Interviewer: The target is the transcription factor NikR nickel binding C-terminal domain-containing protein, possibly just one domain of it: MPIVSISLTDEILKDLQQLKSSMGFSGKSDAIRACIRSFVAEEKQKNVLSGMIHAILLVVHNDEYDGIVTGIKHEYEDLITTHLHSKIEGDKCMELFMMQGNAEKVANITKEFQINKKMDTIKLVAL

The starting minibinder is: SRMDEVRARLRARFEAAKEEYKDNPNFVAMAQQMEQAIEEIVEQNGLSDSEVERLGDAALQMLYDYAPGGPRVFIRQ

This is the structural model for those sequences.
């Protein structure tokens, strides 16, 4: 079992000591191990975003920008399994893109919508 | 099943939204279109019950963000 020396701020040490006491850990090493395992478990739940994922992208925009949206859609059509386009109040359109594919590509289409600054609302939700 | 329960709850949430805003036909139409899109997505994509729940939460939040009177905080039952 390797031994590693690390430096912690006084505030982190205080937090660690409180966790050790409240959670009943036998030592600081046990408390740190538990924290790391907890964080790894949380990151594994988010690991969906680093491989093949299901996600939805919700976009609201003025209807004058339909051409921009269509252009981006065509660039990423292999990612999109279902697309809802709906007219809403105020000359606006709501777009729902159901996507399945590589998480990096999902992030890229989201960024393309964000970059042009013509969209009122952009919301990405990993499923 | 868990999926049947999740889908039934989602349908009830859309019905509640349509009833709350029944005097705004544009909102009701938007809610119906969103609900139909959600059902299509669920049927075509093999989603888990947790994925359907998250899809429903996101869709309903967006629907309420564009409700008459401005955005609402979605409060879980």
């Amino acid at each position: 079992m390797p031994i590693v020396s690390i430096s912690l701020t006084d505030e982190i040490l205080k937090d660690l000591q409180q966790l050790k006491s409240s959670m009943g850990f036998s030592g600081k090493s046990d408390a740190i191990r538990a924290c790391i395992r907890s964080f790894v478990a949380e990151e594994k739940q988010k690991n969906v975003l680093s491989g093949m994922i299901h996600a939805i992208l919700l976009v609201v925009h003025n209807d004058e920008y339909d051409g921009i949206v269509t252009g981006i859609k065509h660039e990423y059509e292999d990612l999109i399994t279902t697309h809802l386009h709906s007219k809403i109040e105020g000359d606006k359109c709501m777009e729902l893109f159901m996507m399945q594919g590589n998480a990096e590509k999902v992030a890229n289409i989201t960024k393309e919508f964000q970059i042009n600054k013509k969209m009122d609302t952009i919301k990405l939700v990993a499923l | 099943s868990r999926m049947d329960e999740v889908r039934a709850r989602l349908r009830a949430r859309f019905e509640a939204a349509k009833e709350e805003y029944k005097d705004n036909p544009n909102f009701v139409a938007m809610a119906q279109q969103m609900e139909q899109a959600i059902e299509e997505i669920v049927e075509q994509n093999g989603l888990s019950d947790s994925e359907v729940e998250r899809l429903g939460d996101a869709a309903l939040q967006m629907l309420y963000d564009y409700a008459p009177g401005g955005p609402r905080v979605f409060i879980r039952q």

Designer: All structures and binding effects here are a model's predictions, not measurements.

Interviewer: The first step puts methionine in place of the binder's Gln33, which hydrogen-bonds to target Ser86. What happens?

Designer: Computed binding goes down, so the starting sequence remains the working design. No reliable pose emerges, but methionine's inability to make that bond may be the cost.

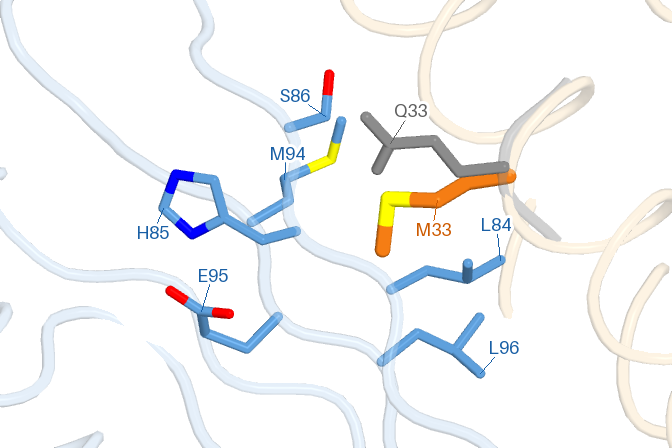
Methionine (orange) in place of binder Gln33 (gray), with target residues including Leu84, Ser86 and Met94 in blue. The close-ups each come from a single predicted structure, whose polar contacts are dashed; the text goes by what most predictions agree on, which may be fewer bonds.

Interviewer: What about phenylalanine in place of both Leu47 and Leu55? In the binder, the first rests against target His54, the second against target Ile56 and Leu127.

Designer: The pair is computed to be unfavorable, and both leucines stay. The model cannot place this binder with confidence. The rings may be too bulky, though neither can be blamed individually.

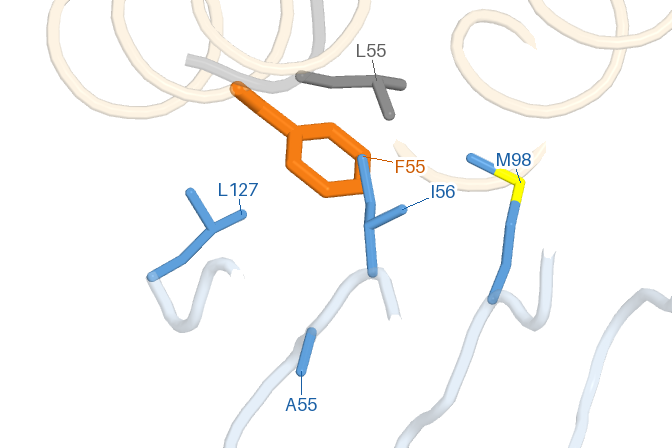
Phenylalanine in place of binder Leu55, with target Ile56, Met98 and Leu127.

Interviewer: And leucine in place of Met30, which touches target Ile88 from the binder's second helix?

Designer: That is predicted to boost binding, and it enters the working design. Leu30 keeps the contact and also reaches target Met94. A branched, less flexible side chain probably fits this hydrophobic patch more snugly.

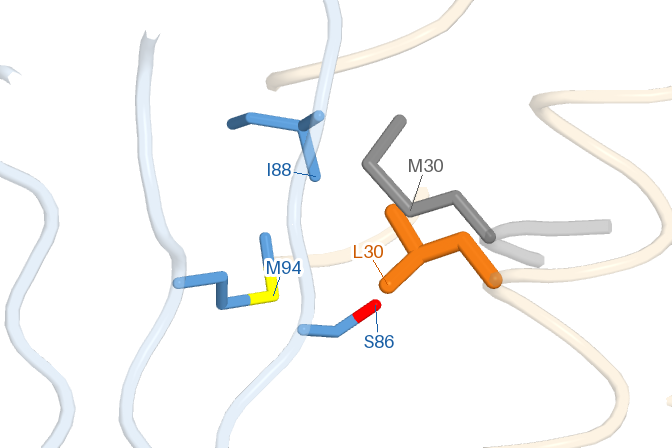
Leucine in place of binder Met30, with target Ser86, Ile88 and Met94.

Interviewer: In the binder's third helix, Gln61 hydrogen-bonds to target Lys123. How does glutamate in place of Gln61 fare?

Designer: It is less likely to bind, by the model, so glutamine stays. Glutamate forms a salt bridge with that lysine, but binder Met34 loses target Leu84, and binder Tyr66 loses its hydrogen bond to target Thr121. The charge pair may not repay those losses.

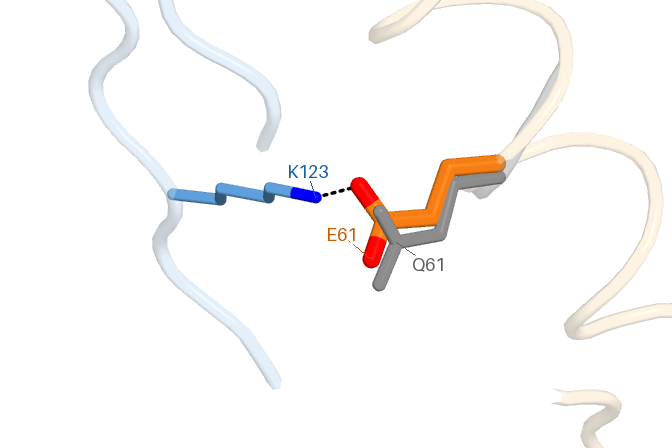
Glutamate in place of binder Gln61, with target Lys123.

Interviewer: What does isoleucine do in place of binder Leu55, which lies against target Ile56 and Leu127?

Designer: Computed binding drops sharply, and leucine is kept. The pose is uncertain, but with size and hydrophobicity nearly unchanged, shape is the likely cause. Isoleucine branches next to the backbone, which alters packing and suits a helix less well.

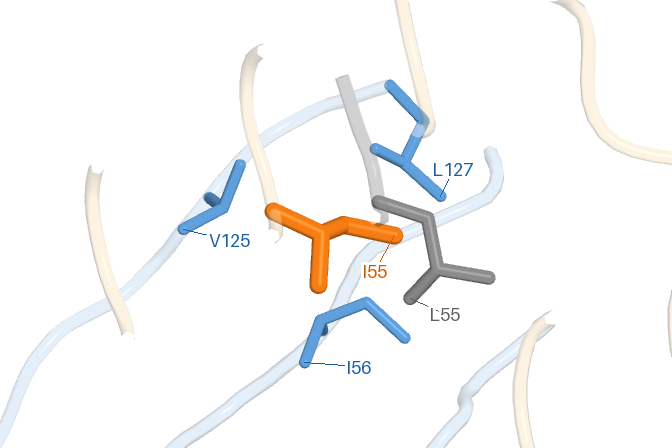
Isoleucine in place of binder Leu55, with target Ile56, Val125 and Leu127.

Interviewer: Binder Leu30 touches target Ile88 and Met94. What about alanine in its place?

Designer: That is predicted to diminish binding greatly, so Leu30 remains. There is no dependable structure to inspect, but a methyl group is presumably too short to cover the patch.

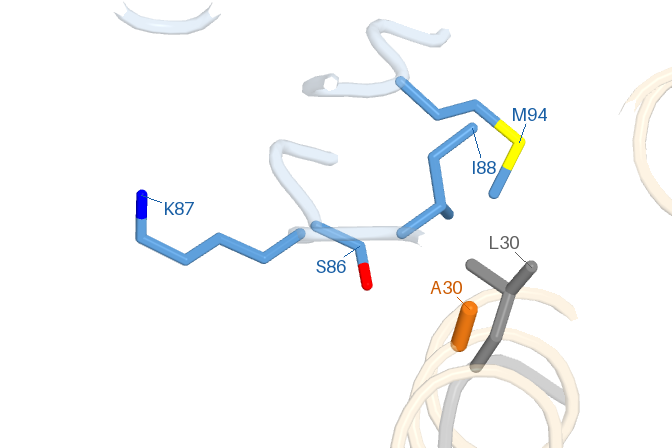
Alanine in place of binder Leu30, with target Ile88 and Met94.

Interviewer: The next step puts lysine in place of binder Ala37, which touches target Leu84, and valine in place of binder Leu60, which has no consistent target contact. The result?

Designer: Computed binding goes up substantially, and the working design takes both. The binder shifts, with Lys37 hydrogen-bonding to target Thr82 and lying along His83 and Leu84. Val60 still has no regular partner on the target. Lysine's long stem and polar tip plausibly suit this mixed stretch of strand, but the credit belongs to the pair.

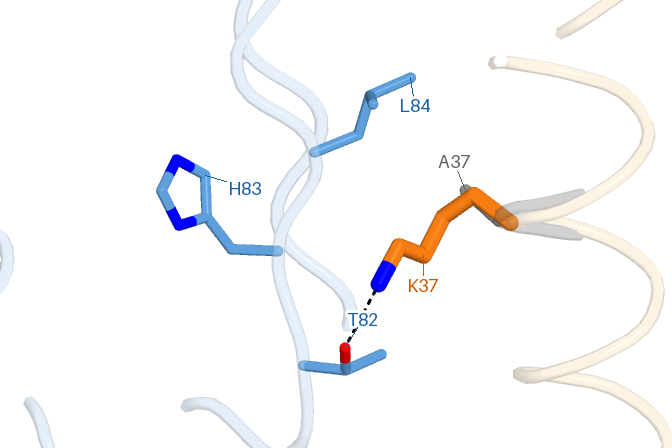
Lysine in place of binder Ala37, with target Thr82, His83 and Leu84.

Interviewer: Binder Tyr66 contacts target Val60, Ile88 and Met94 and hydrogen-bonds to Thr121. What about lysine in place of Tyr66?

Designer: By the model, that design is far less likely to bind, and tyrosine stays. Its placement is unresolved. A flexible, charged chain probably cannot replace a broad ring on this nonpolar surface.

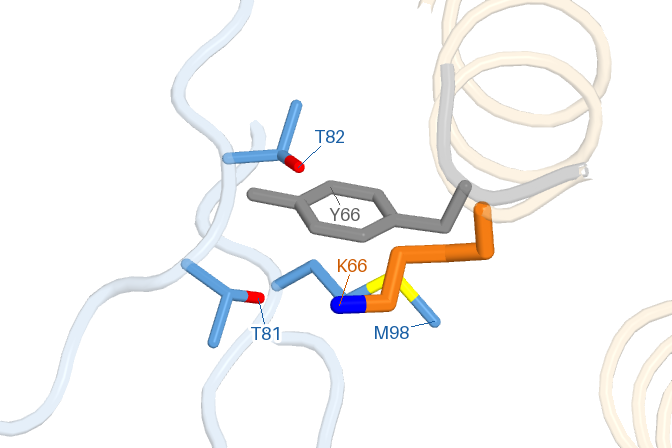
Lysine in place of binder Tyr66, with the old binder overlaid on the new pose and target Thr81, Thr82 and Met98 drawn.

Interviewer: Now the binder gets aspartate in place of Glu40, which grazes target Thr82, and alanine in place of Glu51, which hydrogen-bonds to target His54 and touches Leu127. What follows?

Designer: Together they are computed to be strongly unfavorable, and neither is kept. Asp40 makes no lasting contact, while Ala51 retains only target Leu127. Binder Leu47 trades target His54 for Leu127, and binder Asn45 loses its bond to target Thr81. Some contacts form elsewhere, but loosening around target His54 may outweigh them. The two substitutions' effects cannot be separated.

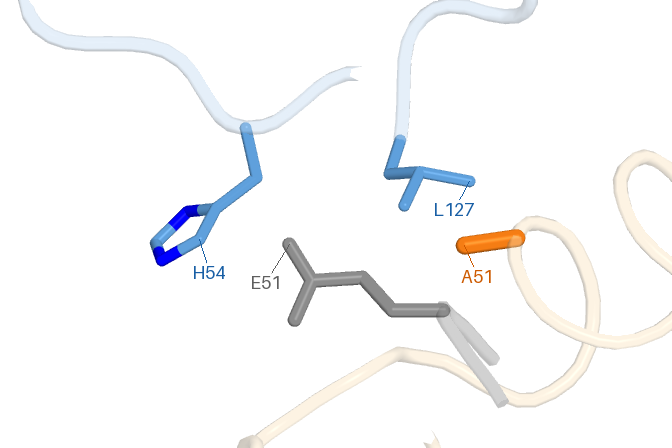
Alanine in place of binder Glu51, with target His54 and Leu127.

Interviewer: What about isoleucine in place of binder Met34, which touches target Leu84 and Met94, along with proline in place of binder Leu55, beside target Ile56 and Leu127?

Designer: Computed binding falls steeply, leaving the working design unchanged. The model settles on no trustworthy pose. Proline lacks the backbone hydrogen a helix needs and may distort the third helix, although the isoleucine could also contribute.

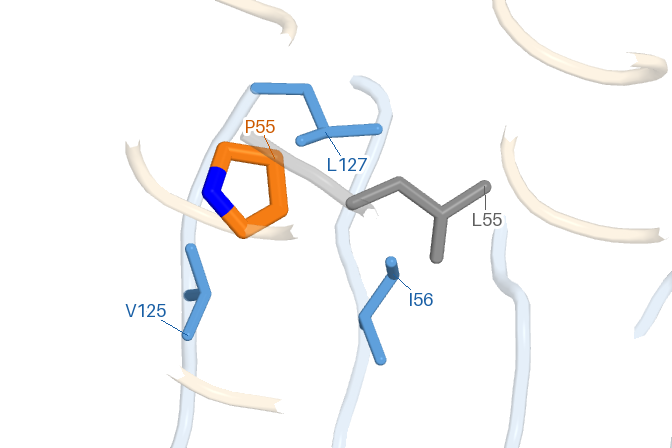
Proline in place of binder Leu55, with target Ile56, Val125 and Leu127.

Interviewer: Asn45, in a binder loop, hydrogen-bonds to target Thr81 and touches Met98. How does phenylalanine do in its place?

Designer: It is predicted to diminish binding markedly, so asparagine stays. The ring touches both residues but cannot make the bond, and target His54 loses its contact with binder Leu47 and its hydrogen bond with binder Glu51. This spot seems to need a small polar side chain.

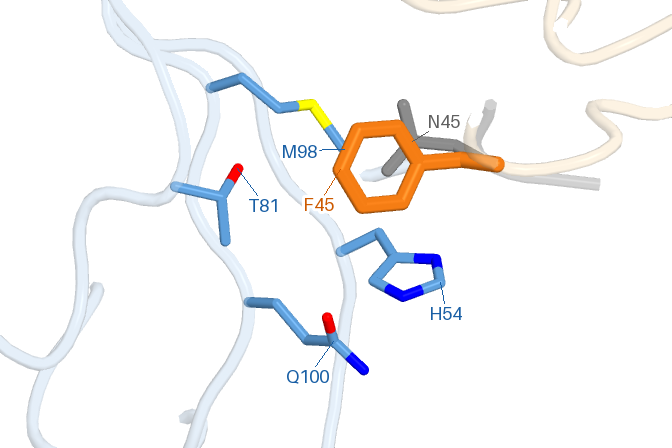
Phenylalanine in place of binder Asn45, with the old binder overlaid and target His54, Thr81 and Met98 drawn.

Interviewer: And tyrosine in place of Ile41, which meets target Thr82 and Met98 from the binder's second helix?

Designer: That is computed to be favorable and is carried forward. Tyr41 keeps both contacts and reaches target Met99, hydrogen-bonding to its backbone. As the pose shifts, the backbone of binder Asn45 bonds to target His54, while binder Lys37 loses its bond to target Thr82 and binder Leu30 leaves target Ile88. Tyrosine likely helps by combining a packing surface with a hydroxyl that reaches the strand's backbone.

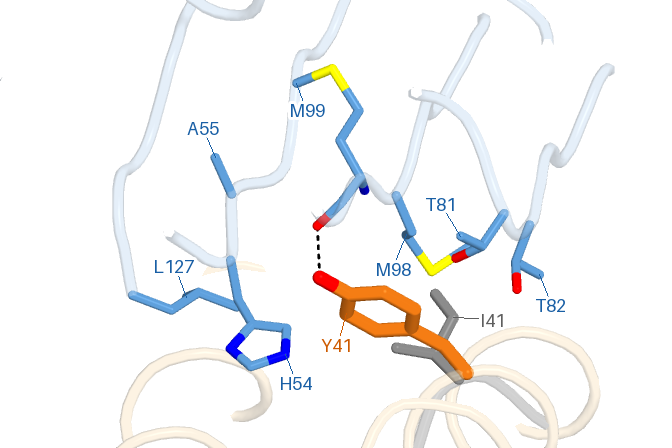
Tyrosine in place of binder Ile41, with the old binder overlaid and target Thr82, Met98 and Met99 drawn.

Interviewer: Binder Ile38 only brushes target Met98. What does tryptophan in place of Ile38 do?

Designer: Computed binding goes down, and isoleucine is retained. Tryptophan still only skims that methionine, while the binder moves. Its Tyr41 gains a hydrogen bond to target His54, but its Asn45 loses bonds to target His54 and Thr81. The bulk appears to disturb neighbors while adding little packing itself.

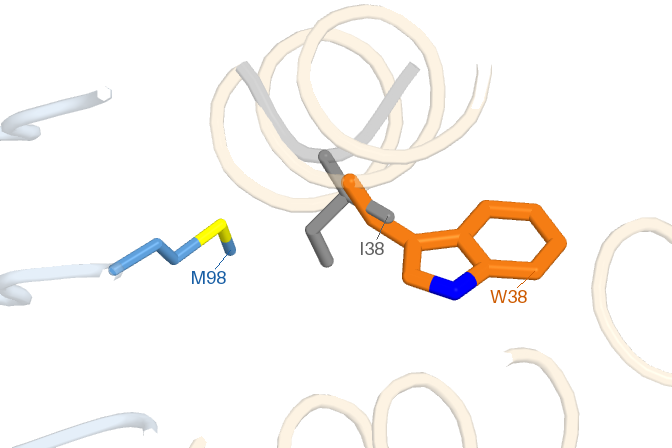
Tryptophan in place of binder Ile38, with target Met98.

Interviewer: What about threonine in place of binder Lys37, now resting on target Thr82 and Leu84?

Designer: The model makes that design less likely to bind, so lysine stays. Threonine keeps both contacts and adds target Met98, but the pose changes and binder Glu51 loses target His54. That rearrangement, or threonine's poorer fit in a helix, may be responsible.

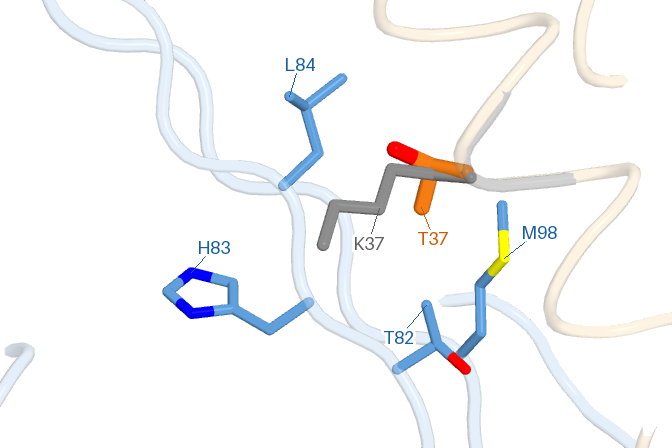
Threonine in place of binder Lys37, with the old binder overlaid and target Thr82, Leu84 and Met98 drawn.

Interviewer: And serine in place of Ile75, a binder loop residue with no persistent target contact?

Designer: Computed binding is essentially unchanged, and the working design keeps isoleucine. Serine does not engage the target either, which probably explains the indifference, though binder Glu51 loses its packing against target His54.

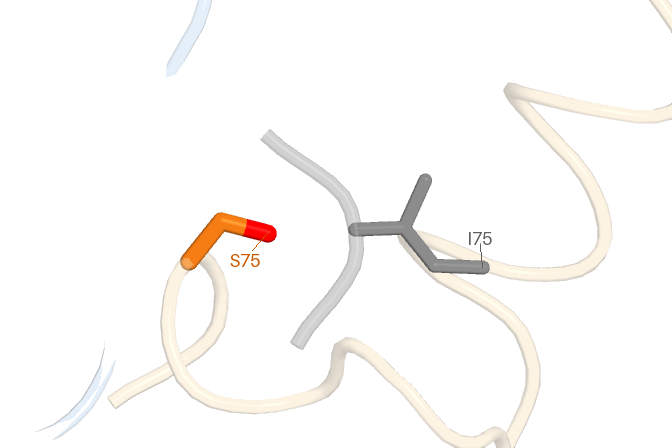
Serine in place of binder Ile75, with the old binder overlaid and no target residue near enough to draw.

Interviewer: Arg13, in the binder's first helix, also lacks a stable target contact. What happens with alanine in its place?

Designer: It is computed to be about neutral and is not adopted. Ala13 gains no regular partner, yet the pose shifts: binder Asn45 loses its hydrogen bonds while binder Met34, Ile38 and Tyr41 gain contacts. These may offset each other, but the contacts do not explain the movement.

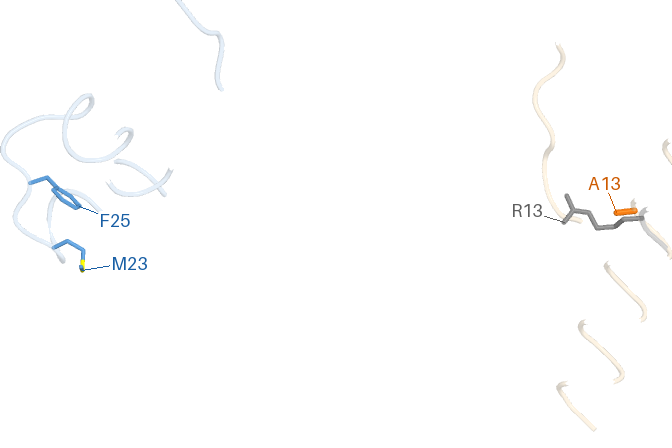
Alanine in place of binder Arg13, with target Met23 and Phe25.

Interviewer: What about glutamine in place of binder Glu51, which hydrogen-bonds to target His54 and lies against both it and Leu127?

Designer: Predicted binding holds about level, and glutamate stays. Glutamine preserves that bond and the contact with target Leu127, though binder Arg54 loses its bond to that leucine's backbone. Hydrogen bonding therefore seems to matter more than charge at position 51.

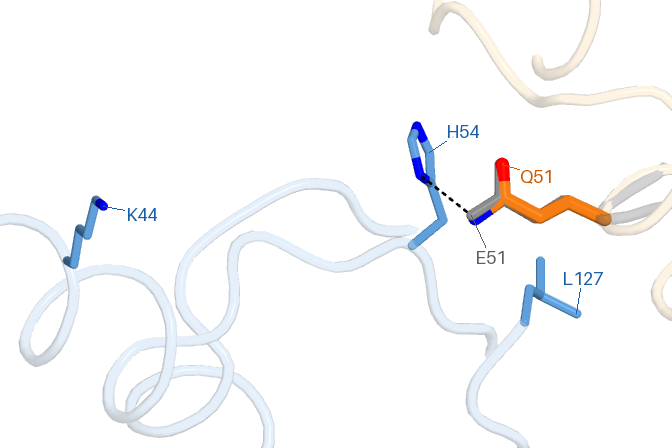
Glutamine in place of binder Glu51, with target Lys44, His54 and Leu127.

Interviewer: Which design comes out best overall?

Designer: The one carrying Leu30, Lys37, Tyr41 and Val60, which by the model is far more likely to bind than the start: SRMDEVRARLRARFEAAKEEYKDNPNFVALAQQMEQKIEEYVEQNGLSDSEVERLGDAAVQMLYDYAPGGPRVFIRQ

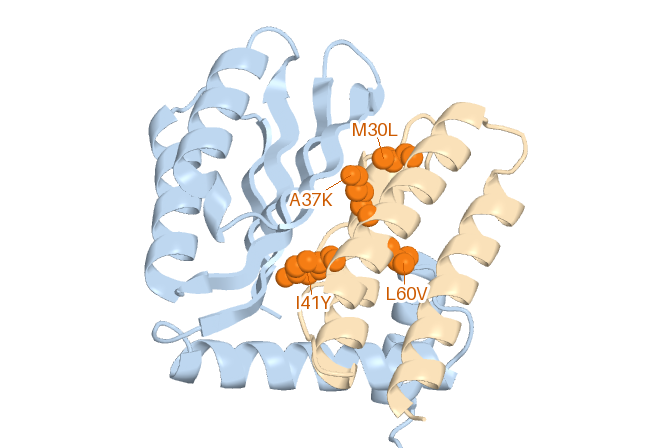
The final complex, with the target pale blue, the binder pale orange and side chains that differ from the start as orange spheres.

Interviewer: What does this target want from a binder?

Designer: The predictions favor two helices laid across its strands, with hydrophobic packing supported by hydrogen bonds. Binder Leu30 and Met34 cover target Met94, and binder Leu55 fits against target Ile56 and Leu127. Binder Met62 and aromatic Tyr66 cover the patch around target Leu58.

For polar contacts, they favor binder Gln33 at target Ser86, Tyr41 at the backbone of target Met99, Asn45 at target Thr81, and glutamate or glutamine at position 51 facing target His54. At binder position 37, they prefer lysine to threonine. Binder positions 13 and 75 tolerate the substitutions tried.

Within the binder, the predictions argue against shrinking Leu30, reshaping Leu55, putting lysine in place of Tyr66, or making Gln33 or Asn45 nonpolar. They also disfavor tryptophan at 38 and glutamate at 61, where added bulk or a new salt bridge comes with lost contacts elsewhere.